User: What is the target, and where is its site?

Advisor: It is a spore coat protein U domain-containing protein from Gammaproteobacteria. The site spans strands and neighboring loops, mixing nonpolar, polar and charged residues.

User: Here are the sequences.

Target: MKKAFIAASLLCSLFSISVHAGTAIIPTYHVWDGGGKSCFKISNVSASSAVVSVKMFDRTGEAYSGKLASTYIISSLDTPFTLEPRRTAFFCMTSGGNDSPGYGVIEGQPSDASQGQISLVASGYYGNNTPNYAQAFSIVINGGMPF

Starting antibody Fv: VH: QVQLQESGAELVRPGASVKLSCKASGYTLTSRQVNWVKQRPGQGLEWIGNINTNNGNTNYNQKFKDKATLTVDKSSNTAYIQLSSPTSEDSAVYYCTRMESFRTYWGQGTTLTVSA VL: DIQLTQSPALMSASPGEKVTMTCSASSSVTLLYWYQQKPRSSPKPWIYLASRLFSGVPARFSGSGSGTSYSLTISSMEAEDAATYYCQQLENDILTFGGGTKLELK

The two are predicted to dock like this:
């Protein structure tokens, strides 16, 4: 039911009573002064239009205070955006994250309750091109599984 | 239970700068965006702008860019709107509103009266 | 910028009548909300994401639509439903409100 589901969401748990899309955890992001950054994509792999929001938290538990770059479809954190079928939202996290790493939360729902379920897939990467060598690694979200 | 507490009604003279406040109480929202909305007597709702309470970033409706200044006190989680050089056109109810999990929450509104 | 046009600006209905009002957008939108406002009161969140009722909203209310055309329907008018209804959209951090539909009890 709505209250139990809301409480589970606030307790960072998910259950499966309704046909609504769930929540996925972005397990890490990294932003360093000096060039390292994390970028993320969220794809709607269903036939139904979705509304999506993304929250990011630094290591102290405060909302990420840095700016986004290279945005597509998503314009800011914490504000919902529409993600149509087969489309992909993309953004990078850049400077201002002195308290990285941290984590994030992706929340999605169908745009209209009368539509079928949505299905989202998300992934990310970290890239660092320091003068002495470059580093990159993948950030797996929800085990690579749809949510 | 989320409640947005806005400051009390204000009566000001033309030109006297005024600052209205909006504070979340009883429950801390994870969203950091606060939107401000104006409603003149008998008129509709008009978006003024928003501010991120964590980093102070703002977006303004172009109509209000020279009239309104949005600020935030992060330590008290309080957002402010300051109106410069108020005129009778600024007499209105000013609402703050926030969003969490696709739902919106509204303050009770602050009535501003600018009298000659 | 997206403009929302609500129709009709003013309407009345007798108790028990079905009421339908519309909100038309100048371009496609999806984050569409409805508010109920009574005199001397703040707008009350009524419908979110086009069709989902806020807590406490009577089941006689419904919302529908997509793209550029949205509607709010009251299946059977009651006296307490007399109010002004506003639609609102959100895109790229910008909020836009419709001009409102005033619903009066006949």
């Amino acid at each position: 039911m709505k209250k139990a589901f809301i409480a589970a969401s606030l307790l960072c748990s998910l259950f499966s009573i309704s046909v609504h899309a769930g929540t996925a955890i972005i397990p890490t992001y990294h932003v360093w002064d000096g060039g390292g950054k994390s970028c993320f994509k969220i794809s709607n792999v269903s036939a139904s239009s979705a509304v999506v929001s993304v929250k990011m938290f630094d290591r102290t538990g405060e909302a990420y205070s840095g700016k986004l770059a290279s945005t597509y479809i998503i314009s800011s954190l914490d504000t919902p955006f529409t993600l149509e079928p087969r489309r992909t939202a993309f953004f990078c996290m850049t400077s201002g994250g002195n308290d990285s790493p941290g984590y994030g939360v992706i929340e999605g729902q169908p745009s209209d309750a009368s539509q079928g379920q949505i299905s989202l897939v998300a992934s990310g990467y970290y890239g660092n091109n320091t003068p002495n060598y470059a580093q990159a690694f993948s950030i797996v979200i929800n085990g690579g599984m749809p949510f | 239970q989320v409640q947005l507490q806005e400051s009390g009604a204000e009566l000001v003279r033309p030109g006297a700068s005024v600052k209205l406040s909006c504070k979340a109480s009883g429950y801390t929202l994870t969203s950091r965006q606060v939107n401000w909305v104006k409603q003149r007597p008998g008129q509709g709702l008009e978006w003024i702008g928003n501010i991120n309470t964590n980093n102070g970033n703002t977006n303004y409706n172009q109509k209000f860019k020279d009239k309104a200044t949005l600020t935030v006190d992060k330590s008290s989680n309080t957002a402010y709107i300051q109106l410069s050089s108020p005129t009778s056109e600024d007499s209105a109810v000013y609402y703050c509103t926030r969003m969490e999990s696709f739902r919106t929450y509204w303050g009770q509104g602050t009535t501003l009266t600018v009298s000659a | 910028d997206i403009q929302l046009t609500q129709s009709p600006a003013l309407m009345s209905a007798s108790p028990g009548e079905k009421v339908t009002m519309t909100c038309s957008a100048s371009s496609s939108v999806t984050l569409l909300y409805w508010y109920q406002q009574k005199p001397r009161s703040s707008p009350k969140p009524w419908i979110y994401l086009a069709s989902r009722l806020f807590s406490g909203v009577p089941a006689r209310f419904s919302g529908s639509g997509s793209g550029t055309s949205y509607s709010l329907t009251i299946s059977s008018m009651e006296a307490e439903d007399a109010a002004t209804y506003y639609c609102q959209q959100l895109e790229n951090d910008i909020l836009t409100f419709g001009g409102g539909t005033k619903l009066e009890l006949k």

What evidence do we have?

Advisor: The structures and binding outcomes are all predictions, with no experimental measurements behind them. Numbering runs sequentially along each chain, not by an antibody scheme.

User: The starting design is our reference until something beats it. What does heavy-chain Arg32His do?

Advisor: Arg32, in CDR-H1, rests against target Ala63. The mutant is predicted to bind far worse. No reliable binding arrangement emerges, so I can only infer that histidine lacks the reach or charge needed here.

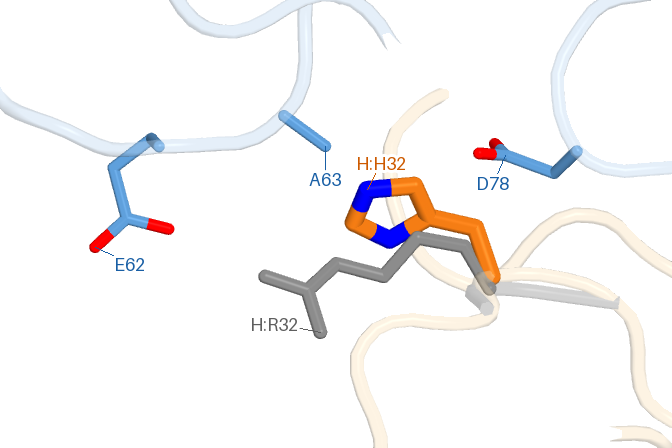
Heavy-chain Arg32His is overlaid on the reference pose near target Glu62, Ala63 and Asp78, with the old side chain gray, the new one orange and target residues blue. Dashes in these pictures mark polar contacts in a single prediction; the discussion ignores those that don't recur across predictions.

User: What about heavy-chain Arg32Asn + Ser101Gly with light-chain Thr30Tyr?

Advisor: Arg32 touches target Ala63, Ser101 in CDR-H3 hydrogen-bonds to target Glu107, and Thr30 in CDR-L1 to target Thr82. This trial scores far below the reference, and its placement is uncertain. Lost hydrogen bonds or tyrosine's bulk could contribute, but no mutation can be singled out.

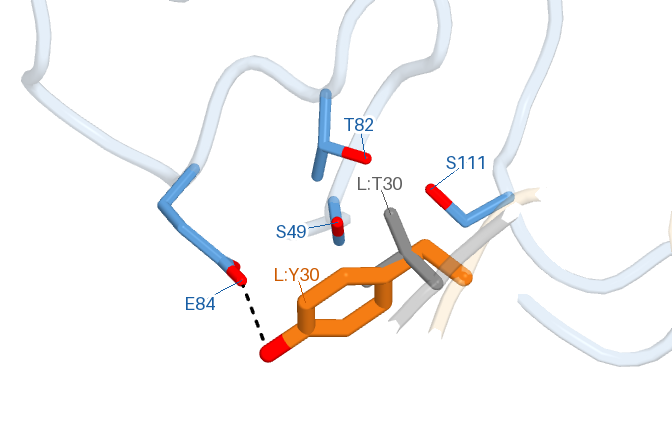
Light-chain Thr30Tyr is shown with target Ser49, Thr82, Glu84 and Ser111.

User: And heavy-chain Phe102Arg with light-chain Leu49Ser + Arg52Leu?

Advisor: Phe102, in CDR-H3, lies against target Val51, Val52, Pro80, Glu107 and Gln109. In CDR-L2, Leu49 also meets target Val51, while Arg52 hydrogen-bonds to target Gln109 and the Pro110 backbone. The combination is expected to reduce affinity sharply. It yields no dependable pose, plausibly because it strips away both nonpolar cover and hydrogen bonds.

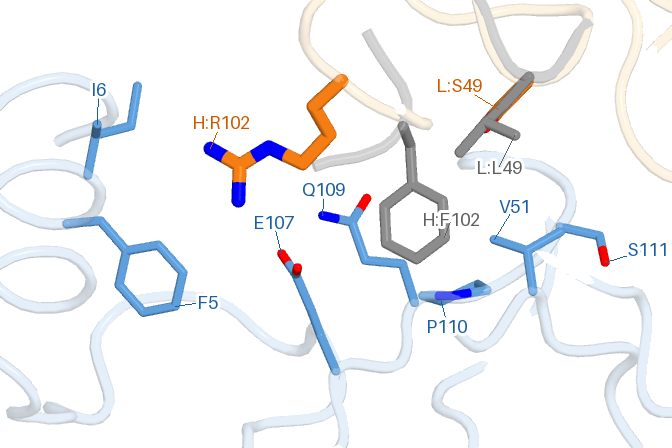
Heavy-chain Phe102Arg and light-chain Leu49Ser are overlaid on the reference pose near target Val51, Glu107, Gln109 and Pro110.

User: How does heavy-chain Asn54Gly with light-chain Ala50Gly + Asp93Asn fare?

Advisor: Asn54, in CDR-H2, hydrogen-bonds to the target's Ala63 backbone. Ala50, in CDR-L2, has no consistent contact, and Asp93, in CDR-L3, hydrogen-bonds to target Ser76 and Thr79. This design is predicted to bind better and becomes the reference.

The antibody shifts. Gly54 grazes target Lys67, Gly50 stays clear, and Asn93 hydrogen-bonds to target Ser75. Heavy-chain Tyr27 gains a hydrogen bond to target Asp78, though heavy-chain Phe102 leaves target Val52 and Glu107. The new seating may explain the gain, but the credit belongs to the whole set.

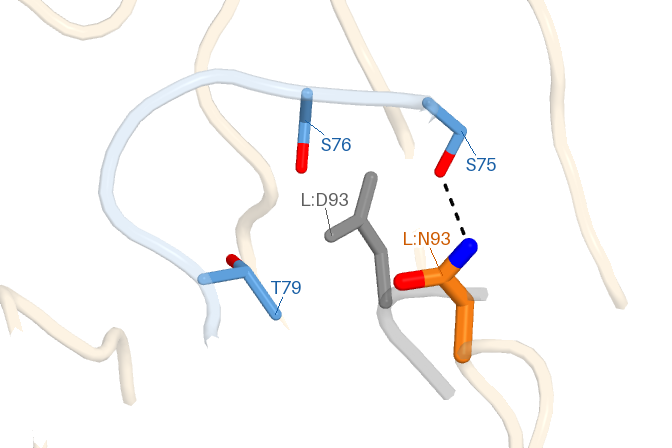
Light-chain Asp93Asn is shown with target Ser75, Ser76 and Thr79.

User: What happens with light-chain Arg52Asp?

Advisor: Arg52 still hydrogen-bonds to target Gln109 and the Pro110 backbone. The mutant is inferior by the score. Aspartate only brushes target Ala113, and the pose shifts, separating heavy-chain Tyr27 from target Asp78. A short acid probably cannot replace a long hydrogen-bond donor.

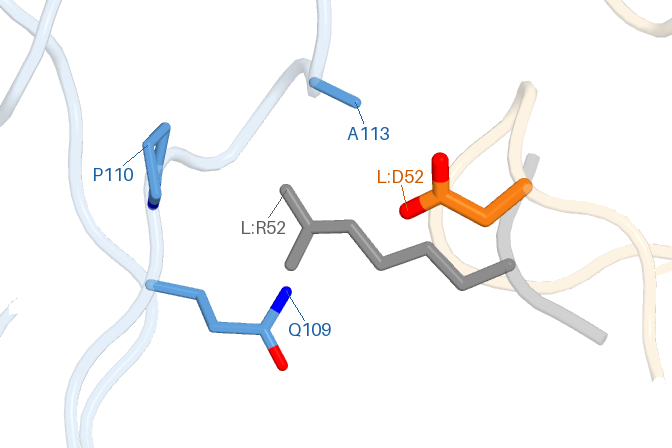
Light-chain Arg52Asp is shown with target Gln109, Pro110 and Ala113.

User: And heavy-chain Arg32Tyr?

Advisor: In this reference, Arg32 forms a salt bridge with target Asp78, lies against target Leu77 and hydrogen-bonds to the target's Tyr64 backbone. Tyrosine is expected to hurt greatly. The complex cannot be placed reliably, and losing the charge that pairs with Asp78 is a likely cause.

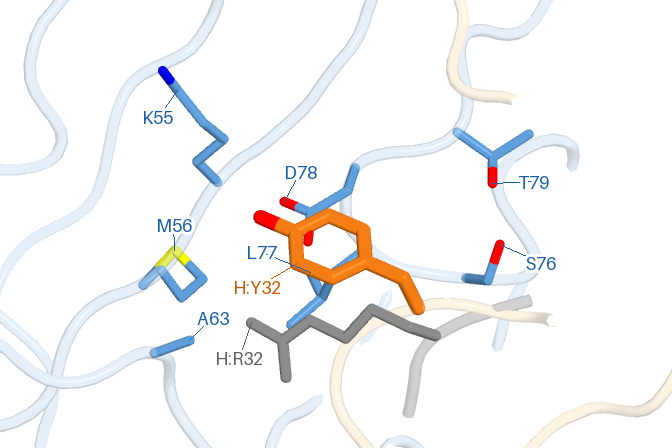
Heavy-chain Arg32Tyr is overlaid on the reference pose near target Ala63, Leu77 and Asp78.

User: What does light-chain Leu90Glu do?

Advisor: Leu90, in CDR-L3, only skims target Thr79 and Pro80. The mutant scores far below the reference, with no trustworthy pose. Such light contacts do not explain the drop, although placing a charge in a sheltered spot might.

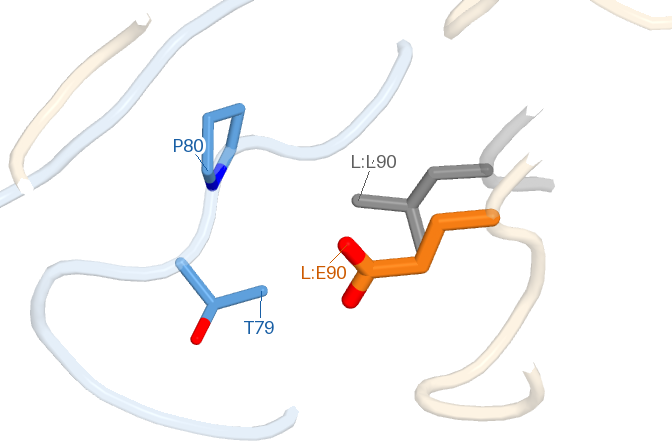
Light-chain Leu90Glu is shown with target Thr79 and Pro80.

User: How about light-chain Tyr48His?

Advisor: This framework tyrosine has no lasting target contact. The mutant scores about level with the reference and is not kept. Histidine also stays clear. The pose shifts, and target Asp78 hydrogen-bonds to heavy-chain Asn52 instead of heavy-chain Tyr27, perhaps an even trade.

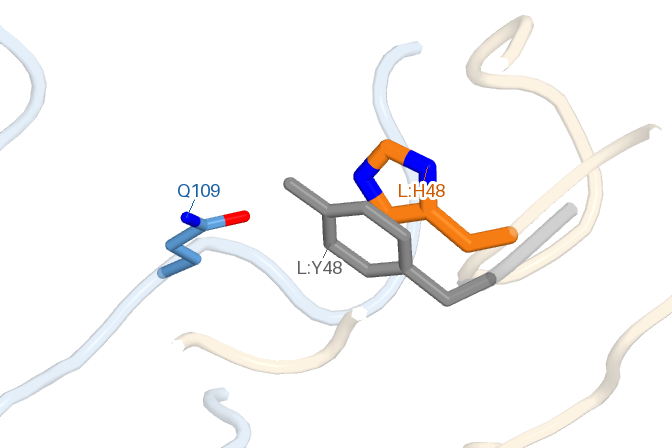
Light-chain Tyr48His is shown with target Gln109.

User: What about heavy-chain Arg32Tyr + Gln33Leu + Asn55Ser?

Advisor: Arg32 pairs with target Asp78, neighboring Gln33 grazes target Ser75, Ser76 and Thr79, and Asn55 in CDR-H2 brushes target Leu68 and Ser75. The set is predicted to bind worse.

Tyr32 and Leu33 make only glancing contacts, and Ser55 makes no steady one. Heavy-chain Glu100 gains a salt bridge to target Lys55, which may be why the loss is milder than with Arg32Tyr alone.

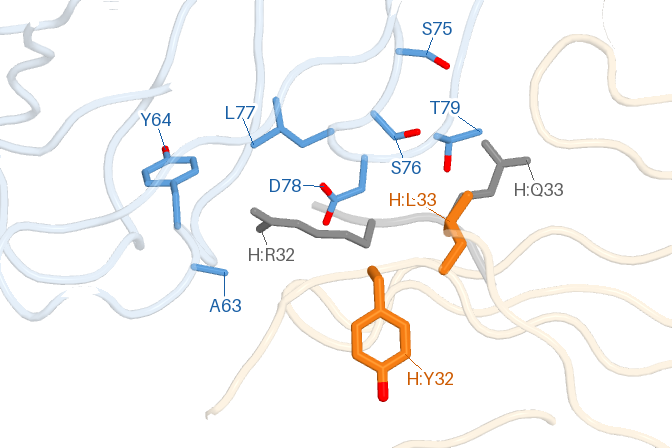
Heavy-chain Arg32Tyr + Gln33Leu is shown with target Tyr64, Ser76, Leu77, Asp78 and Thr79.

User: And heavy-chain Gly54Val?

Advisor: Gly54 lightly touches target Lys67. Valine is expected to reduce affinity greatly, and no clear pose emerges. Since the starting design accommodates asparagine here, the trouble may be valine's branching near the backbone or limited room in the shifted pose.

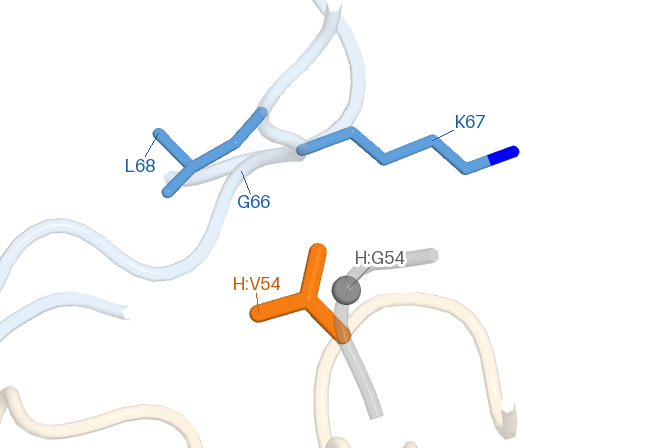
Heavy-chain Gly54Val is overlaid on the reference pose near target Gly66, Lys67 and Leu68.

User: How does light-chain Leu31Ile fare?

Advisor: Leu31, in CDR-L1, sits against target Val51, Pro80 and Phe81. The mutant is superior by the score and becomes the reference. Isoleucine touches the same residues, so the contacts alone give no explanation. Its shape may fit this nonpolar patch more closely.

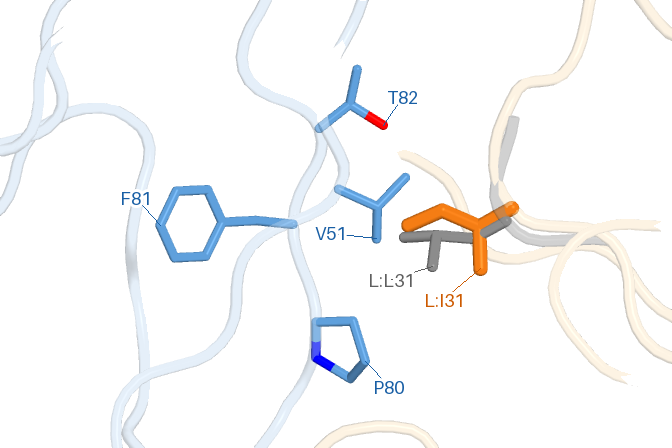
Light-chain Leu31Ile is shown with target Val51, Pro80, Phe81 and Thr82.

User: What happens with heavy-chain Arg98Ile?

Advisor: Arg98, in CDR-H3, just reaches target Asp78. The mutation is expected to enhance affinity and joins the reference.

Ile98 has no stable target contact, but heavy-chain Asn52 gains a hydrogen bond to target Ser76, and heavy-chain Asn55 engages target Leu68 and the Ser75 backbone. Contacts with target Ala63 and Lys55 are lost. The benefit seems indirect, perhaps arising from how the loops settle.

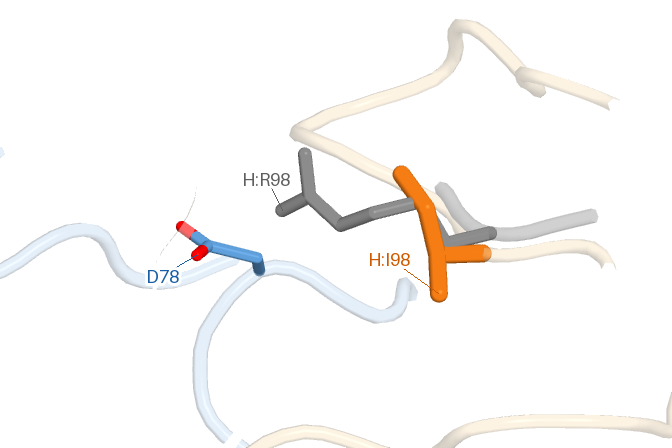
Heavy-chain Arg98Ile is shown with target Asp78.

User: What does heavy-chain Arg32Tyr do on this reference?

Advisor: Arg32 retains its salt bridge to target Asp78 and its hydrogen bond to the target's Tyr64 backbone. The mutant is predicted to bind far worse. Tyrosine scarcely reaches Asp78, and the antibody moves. Heavy-chain Ser31 picks up hydrogen bonds to target Lys55 and Asp78, apparently too little to replace arginine.

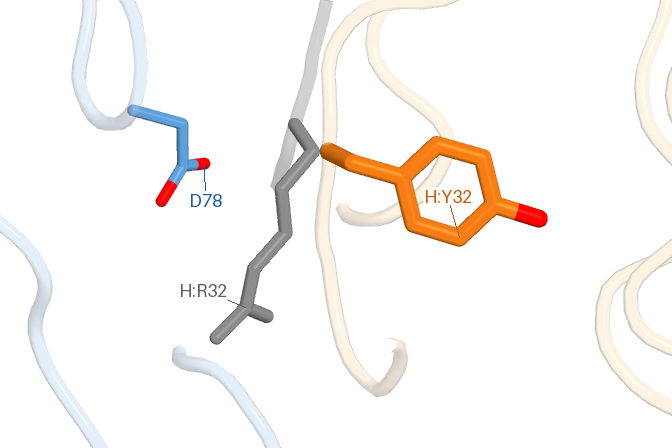
Heavy-chain Arg32Tyr is shown near target Asp78, with the reference binder overlaid on the new pose.

User: And heavy-chain Glu100Lys?

Advisor: Glu100, in CDR-H3, lies against target Asp78, although both are negative. Predicted binding is essentially unchanged, so the reference stays. Lysine only grazes target Lys55 and Asp78, while heavy-chain Gly54 and Asn55 lose their hold on target Leu68. Those losses may offset any relief from repulsion.

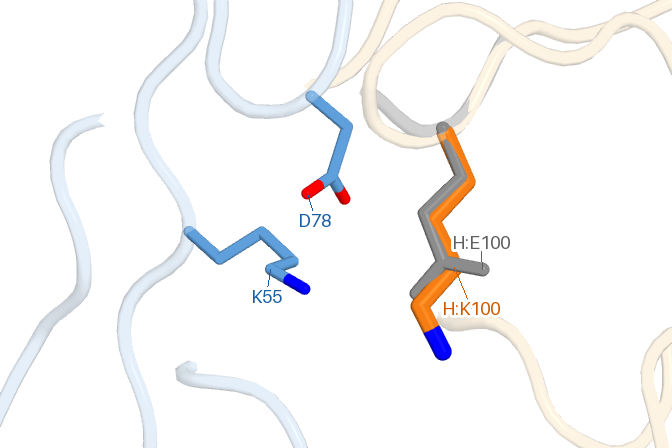
Heavy-chain Glu100Lys is shown with target Lys55 and Asp78.

User: Which design is best overall?

Advisor: It carries heavy-chain Asn54Gly + Arg98Ile and light-chain Leu31Ile + Ala50Gly + Asp93Asn. It is predicted to bind far better than the start, with a confidently modelled interface.

Final design: VH: QVQLQESGAELVRPGASVKLSCKASGYTLTSRQVNWVKQRPGQGLEWIGNINTGNGNTNYNQKFKDKATLTVDKSSNTAYIQLSSPTSEDSAVYYCTIMESFRTYWGQGTTLTVSA VL: DIQLTQSPALMSASPGEKVTMTCSASSSVTILYWYQQKPRSSPKPWIYLGSRLFSGVPARFSGSGSGTSYSLTISSMEAEDAATYYCQQLENNILTFGGGTKLELK

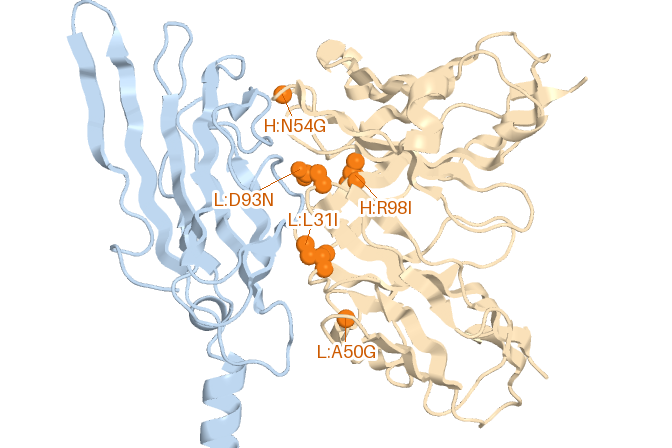
The whole final complex shows the target in pale blue, the binder in pale orange and side chains that differ from the start as orange spheres.

User: What does this target want from a binder?

Advisor: The predictions favor arginine at heavy-chain 32, reaching target Asp78 and the Tyr64 backbone. They favor nonpolar cover around target Val51 and Pro80 from heavy-chain Met99 and Phe102 and light-chain Ile31 and Leu49, though only Ile31 is tested alone. Light-chain 52 appears to need a long donor such as arginine for target Gln109 and Pro110.

In the heavy chain, glycine is preferred to valine at 54, where the final backbone hydrogen-bonds to target Leu68, and isoleucine to arginine at 98. The predictions argue against histidine or tyrosine at heavy-chain 32, aspartate at light-chain 52 and glutamate at light-chain 90. Nor do they reward every positive charge near target Asp78: the one they favor is placed to form a salt bridge.